Side-chain edits in a nanobody designed against a cyclodeaminase/cyclohydrolase domain

The target is a cyclodeaminase/cyclohydrolase domain-containing protein from unclassified Candidatus Omnitrophota.

Target sequence: MKPFRNYSLSEYTRVLSLKVPAPGGGSAAAVTAALGAALLSMVANYSFGKTGSRVKERKIKDCLRTSEQLRRRFLALVDLDAKAYLNFVKTRGAAPAKRNAARRKAAEVPMEVCKLCYKAVQLSPKLVLYGNKNLICDVRVALELLVAAFNAARVNVEINR

Starting nanobody, numbered sequentially rather than by an antibody scheme: EVQLVESGGGLVQTGDSLRLSCAASGSEEEIPIMAWFRQAPGKQRELVARVIFDIATRYADFAKVRFTISRDTAKQTVYLQMSSLRPEDTAVYYCAVRDFIYDYWGQGTQVTVSS

All structures and binding effects described here are computed, and none is measured.

The first design makes Phe100Lys in the binder's CDR3, where the ring lies against target Met111, Cys114 and Lys115. With this edit, the binder's hold is predicted to loosen greatly. No reliable pose emerges, probably because a positive charge suits neither the nonpolar patch nor the neighbouring lysine.

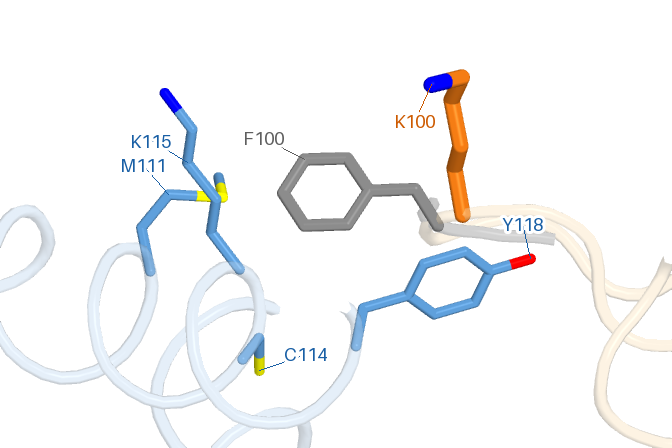
Phe100Lys is laid onto the earlier pose near target Met111, Cys114, Lys115 and Tyr118, with the old side chain gray, the new one orange and target residues blue. Dashes in these pictures mark polar contacts in a single prediction; some don't hold up in repeat predictions, and the text doesn't count them.

Ile55Lys/Arg58Lys alters CDR2. Ile55 rests on target Ser124, Pro125, Val128 and Leu143 and hydrogen-bonds through its backbone to Arg140, while Arg58 forms a salt bridge with target Glu144. In the calculation, the pair appears to compromise binding severely. The complex cannot be placed with confidence. Burying a charge at 55 seems the likelier cause, since position 58 stays positive.

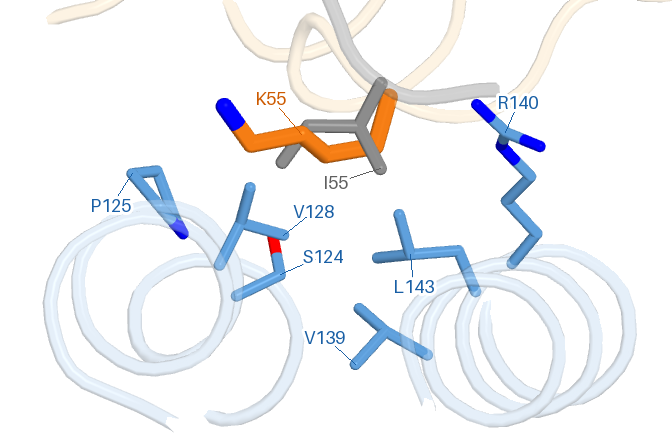
Ile55Lys is laid onto the earlier pose near target Pro125, Val128, Arg140 and Leu143.

Ile33Asp/Arg98His/Tyr102Arg spans CDR1 and CDR3. Ile33 contacts target Val147, Arg98 lies on target Phe150 and Arg154 and hydrogen-bonds to Asn151, and Tyr102 grazes target Arg154 and Arg161. The model says these edits greatly weaken the interface. The pose is uncertain, and any of them could be responsible: a carboxylate beside valine, a shorter reach at 98, or an arginine near other arginines.

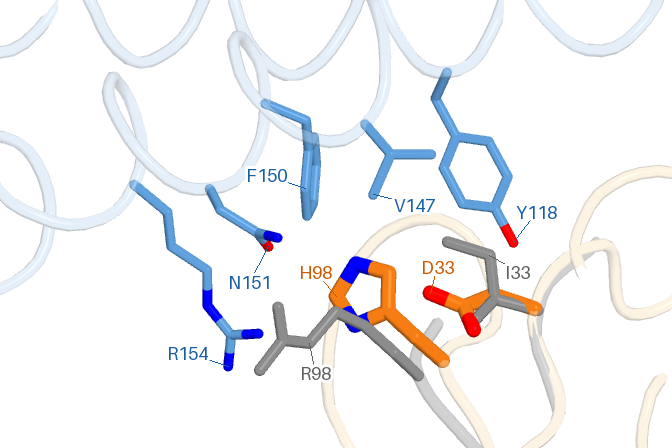
Arg98His and Ile33Asp are laid onto the earlier pose near target Val147, Phe150, Asn151 and Arg154.

Ile55Ala trims the side chain that meets target Ser124, Pro125, Val128 and Leu143. Its predicted affinity trails far behind that of the incumbent, the best design so far. No dependable pose remains. Alanine could still make the backbone hydrogen bond, so the missing nonpolar bulk probably explains the loss.

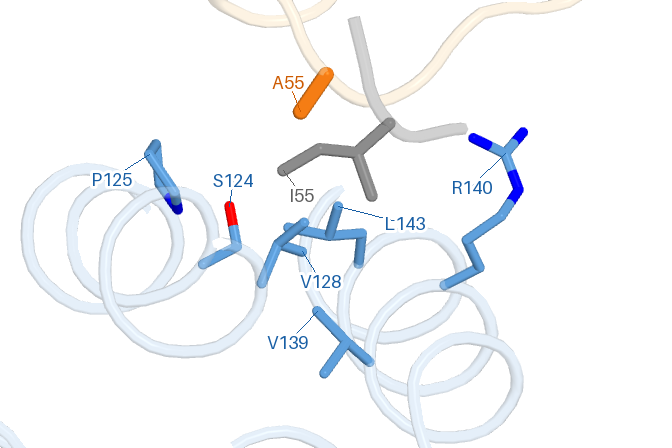
Ile55Ala is shown with target Ser124, Pro125, Val128 and Leu143.

Pro32Arg replaces a CDR1 residue nestled against target Tyr118 and Val121. With arginine there, the hold is expected to loosen sharply. The binding mode is unresolved, perhaps because a long, charged chain fits poorly where a compact ring both packed and restrained the loop.

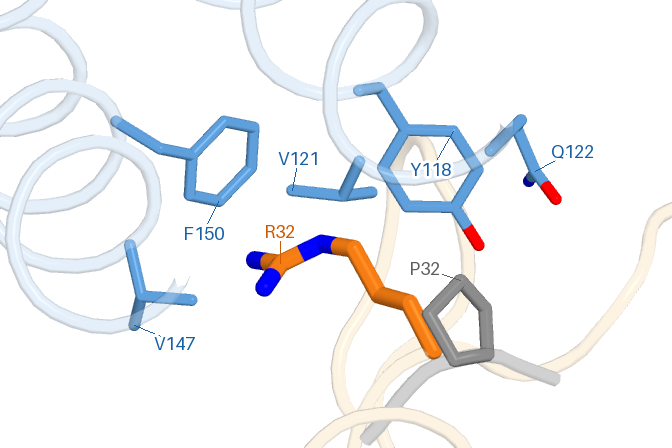
Pro32Arg is laid onto the earlier pose near target Tyr118, Val121 and Gln122.

Ile33Phe/Phe53Tyr/Ile101Met touches every CDR. Ile33 meets target Val147, Phe53 covers target Gln122 and Pro125, and the Ile101 backbone hydrogen-bonds to target Arg154. By prediction, the combination appears to boost binding, and it becomes the incumbent. Phe33 adds target Tyr118 and Val121, Tyr53 also reaches Val121 as binder Pro32 leaves it, and Met101 keeps the backbone bond. Fuller coverage of the helical surface plausibly helps, though no single edit can take the credit.

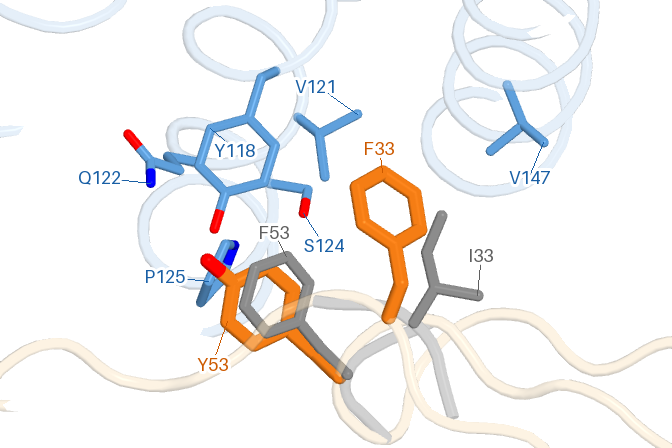
Phe53Tyr and Ile33Phe are shown with target Tyr118, Val121, Gln122, Pro125 and Val147.

Tyr102Trp enlarges a CDR3 residue that only brushes target Arg154. The model says it strengthens the interface, so it is carried forward. Trp102 makes no lasting contact with the target, which leaves the gain unexplained.

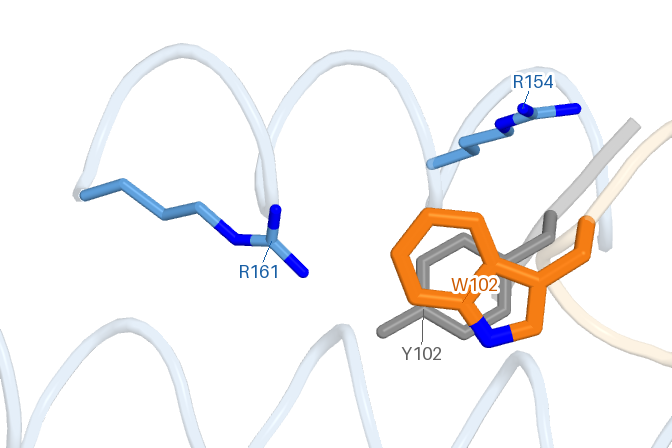
Tyr102Trp is shown with target Arg154 and Arg161.

Phe33Trp/Tyr53Ala changes the ring lying on target Tyr118, Val121 and Val147 and the ring on Val121, Gln122 and Pro125. The computed affinity falls far below the incumbent's. No trustworthy pose is found. Tryptophan may crowd its site, alanine may leave a gap, or both.

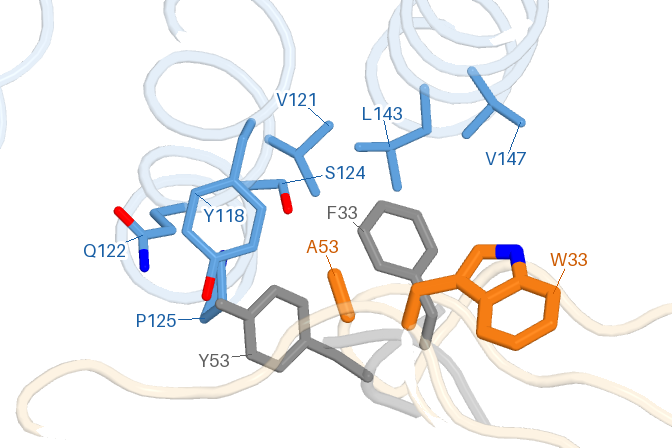
Tyr53Ala and Phe33Trp are shown with target Tyr118, Val121, Pro125 and Val147.

Phe33Leu/Phe100Gly/Met101Phe revisits that ring at 33 along with CDR3. Phe100 now spans target Met111, Cys114, Lys115, Tyr118 and Phe150, and Met101 lies on target Met111, Cys114, Phe150 and Arg154. With these edits, the predicted hold loosens greatly. The complex has no settled arrangement. Glycine removes a broad packing surface and frees the backbone, a plausible cause that is not tested alone.

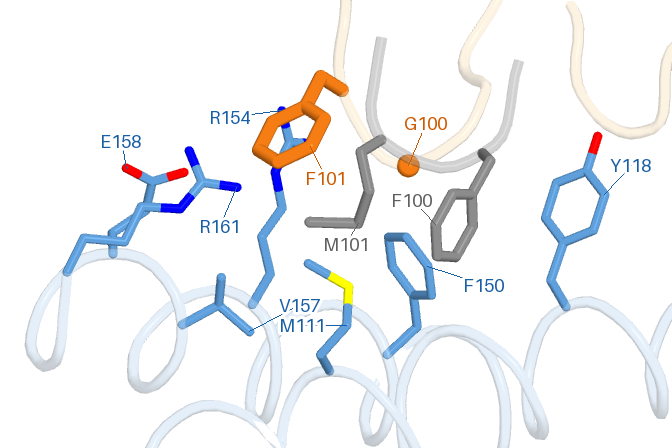
Met101Phe and Phe100Gly are laid onto the earlier pose near target Met111, Tyr118, Phe150 and Arg154.

Arg98Leu/Phe100Met replaces the same CDR3 ring and the arginine that meets target Phe150 and Asn151. In the calculation, the pair appears to compromise binding. Leu98 has no persistent contact, Met100 keeps only target Lys115, and binder Met101 loses target Arg154. These nonpolar substitutes seem to lack the reach or shape to seat the loop.

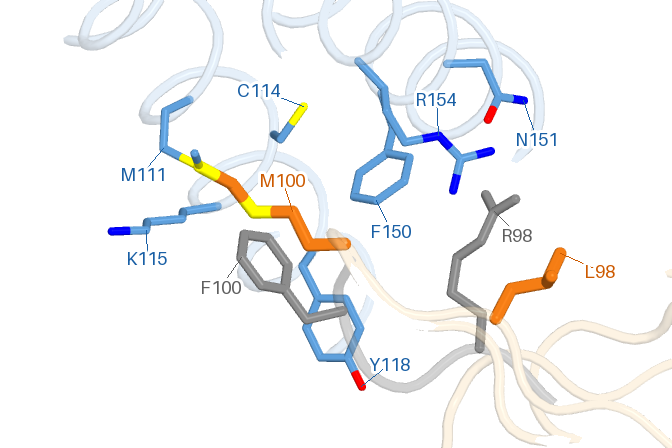
Phe100Met and Arg98Leu are shown with target Lys115, Phe150, Asn151 and Arg154.

In Tyr53Met/Ala56Trp/Asp99Tyr, the outgoing Tyr53 covers target Val121, Gln122 and Pro125, Ala56 touches target Leu143, and Asp99 skims target Tyr118. The model says the edits weaken the interface considerably. Trp56 gains broad contact, including target Ser124, Val128 and Val139, and the binder's Phe100 backbone bonds to Tyr118. However, Met53 loses Val121, and the binder's Phe33, Arg50 and Ile55 respectively give up Val147, the Glu144 salt bridge and the Arg140 hydrogen bond. The bulky tryptophan may lever CDR2 out of position.

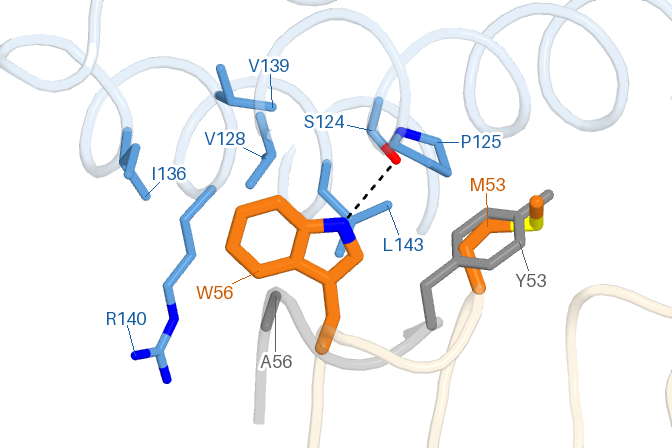
Ala56Trp and Tyr53Met are shown with target Ser124, Pro125, Val128, Val139 and Leu143.

Asp99Tyr/Trp102Asn changes peripheral CDR3 residues, the first skimming target Tyr118 and the second lacking a regular partner. The predicted affinity exceeds the incumbent's, and both edits are kept. Neither new side chain gains contact, but their neighbours shift. Binder Phe100 leaves target Met111, Cys114 and Lys115 and forms a backbone hydrogen bond to Tyr118, while binder Met101 picks up Lys115. The benefit may come from this reseating of the loop.

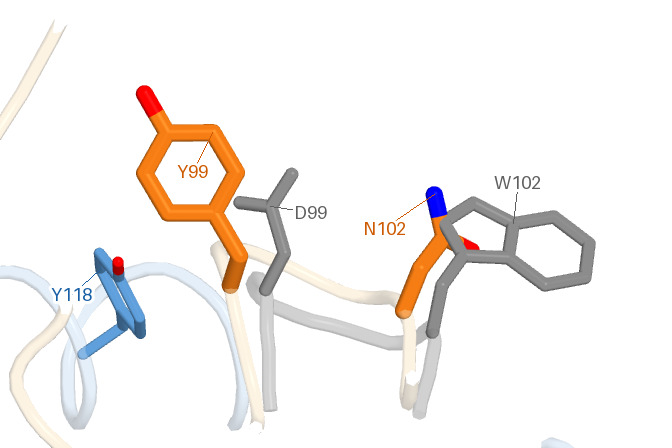
Asp99Tyr and Trp102Asn are shown with target Tyr118.

Asp103Tyr replaces the CDR3 carboxylate paired with target Arg154. With tyrosine present, the hold is expected to loosen. Tyr103 finds no stable partner, binder Phe100 slips back to its earlier contacts, and binder Glu29 loses a hydrogen bond to target Gln122. The salt bridge probably helps anchor the loop.

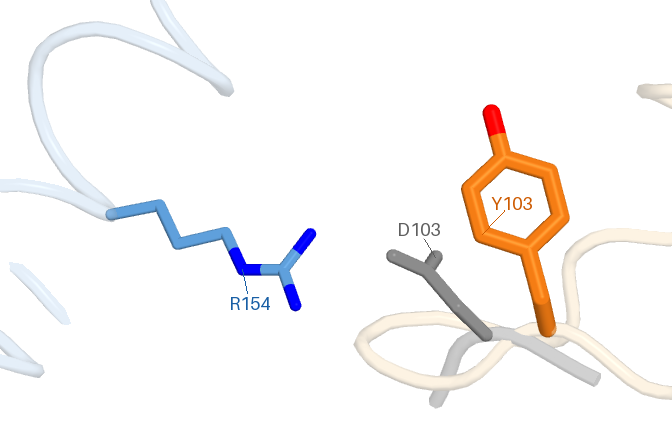
Asp103Tyr is shown with target Arg154.

Glu29Leu/Ile55Thr/Ala56Val alters the CDR1 partner of target Gln122, the isoleucine on target Ser124, Val128 and Leu143, and an alanine at the fringe of target Arg140, Leu143 and Glu144. By prediction, the set appears to compromise binding badly. No convincing pose results. A smaller, more polar residue at 55 fits the earlier losses there, though the other edits may contribute.

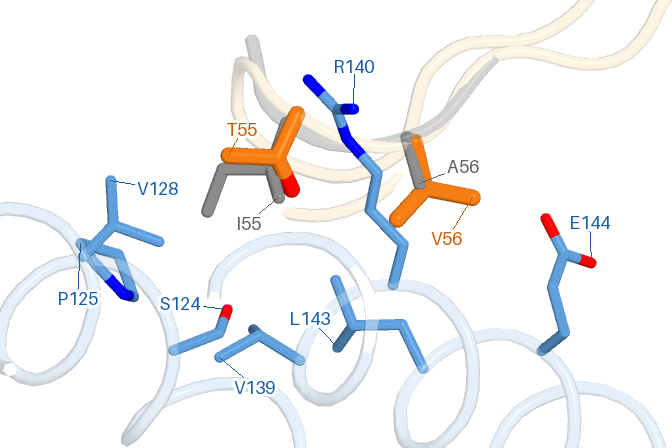
Ile55Thr and Ala56Val are laid onto the earlier pose near target Val128, Arg140, Leu143 and Glu144.

Tyr99Asp/Met101Ile restores starting residues where Tyr99 brushes target Tyr118 and Met101 lies across target Met111, Cys114, Lys115 and Phe150. The model says this greatly weakens the interface. Asp99 stays marginal, Ile101 packs only against Met111 despite a backbone bond to target Arg154, and binder Phe100 loses its bond to Tyr118. Branched isoleucine may cover this patch less well than methionine, although the change at 99 could also matter.

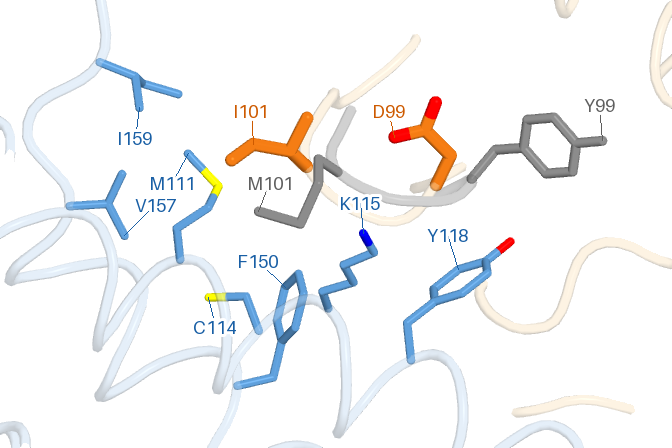
Met101Ile and Tyr99Asp are shown with target Met111, Cys114, Lys115, Tyr118 and Phe150.

Arg98Phe removes a side chain that lies on target Phe150 and hydrogen-bonds to Asn151, close to the like charge of Arg154. The computed affinity trails the incumbent's by a wide margin. Phe98 merely grazes target Tyr118, and binder Phe100 again reverts to its earlier contacts. Arginine's length and hydrogen bonding apparently outweigh any repulsion, consistent with the losses in the histidine and leucine designs.

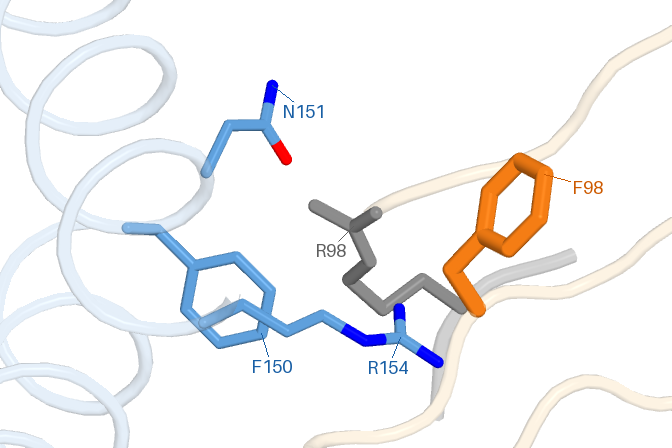
Arg98Phe is shown with target Phe150, Asn151 and Arg154.

The best design overall carries Ile33Phe/Phe53Tyr/Asp99Tyr/Ile101Met/Tyr102Asn. It has a confidently modelled interface and is predicted to bind far better than the starting nanobody.

Its sequence is: EVQLVESGGGLVQTGDSLRLSCAASGSEEEIPFMAWFRQAPGKQRELVARVIYDIATRYADFAKVRFTISRDTAKQTVYLQMSSLRPEDTAVYYCAVRYFMNDYWGQGTQVTVSS

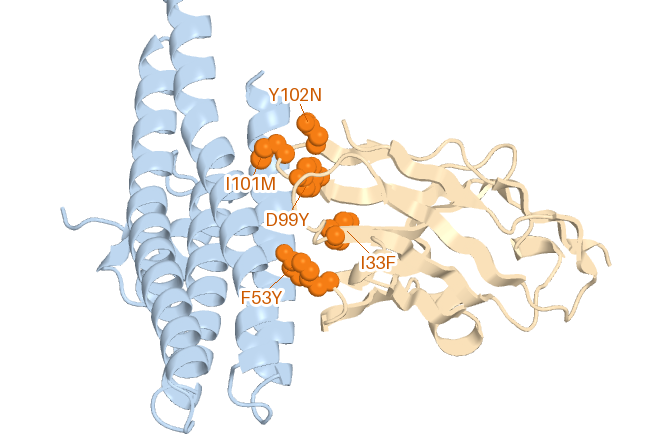
The final complex is shown with the target pale blue, the binder pale orange and the side chains that differ from the start as orange spheres.

The predictions favor a binder that covers the nonpolar parts of this helical face and secures them with polar anchors. In CDR2, that means isoleucine's bulk at 55 against target Val128 and Leu143, Ile52 on target Leu143 and Val147, an aromatic ring at 53 over target Val121 and Pro125, and probably a small residue at 56. Binder Pro32 and Phe100 meet target Tyr118, and a flexible methionine at 101 covers target Met111, Cys114, Lys115 and Phe150. The best-supported polar anchors are binder Arg98 to target Asn151 and binder Asp103 to target Arg154, while binder Arg50 to target Glu144 and binder Glu29 to target Gln122 are also retained. Phe33, Tyr99 and Asn102 arrive in favorable combinations but have little steady contact in the final complex, so their roles are less certain.

The predictions disfavor positive charge at binder positions 32 and 100, shrinking Ile55, replacing Arg98 or Asp103 with an aromatic ring, and adding bulk that gains local contacts at the expense of established ones.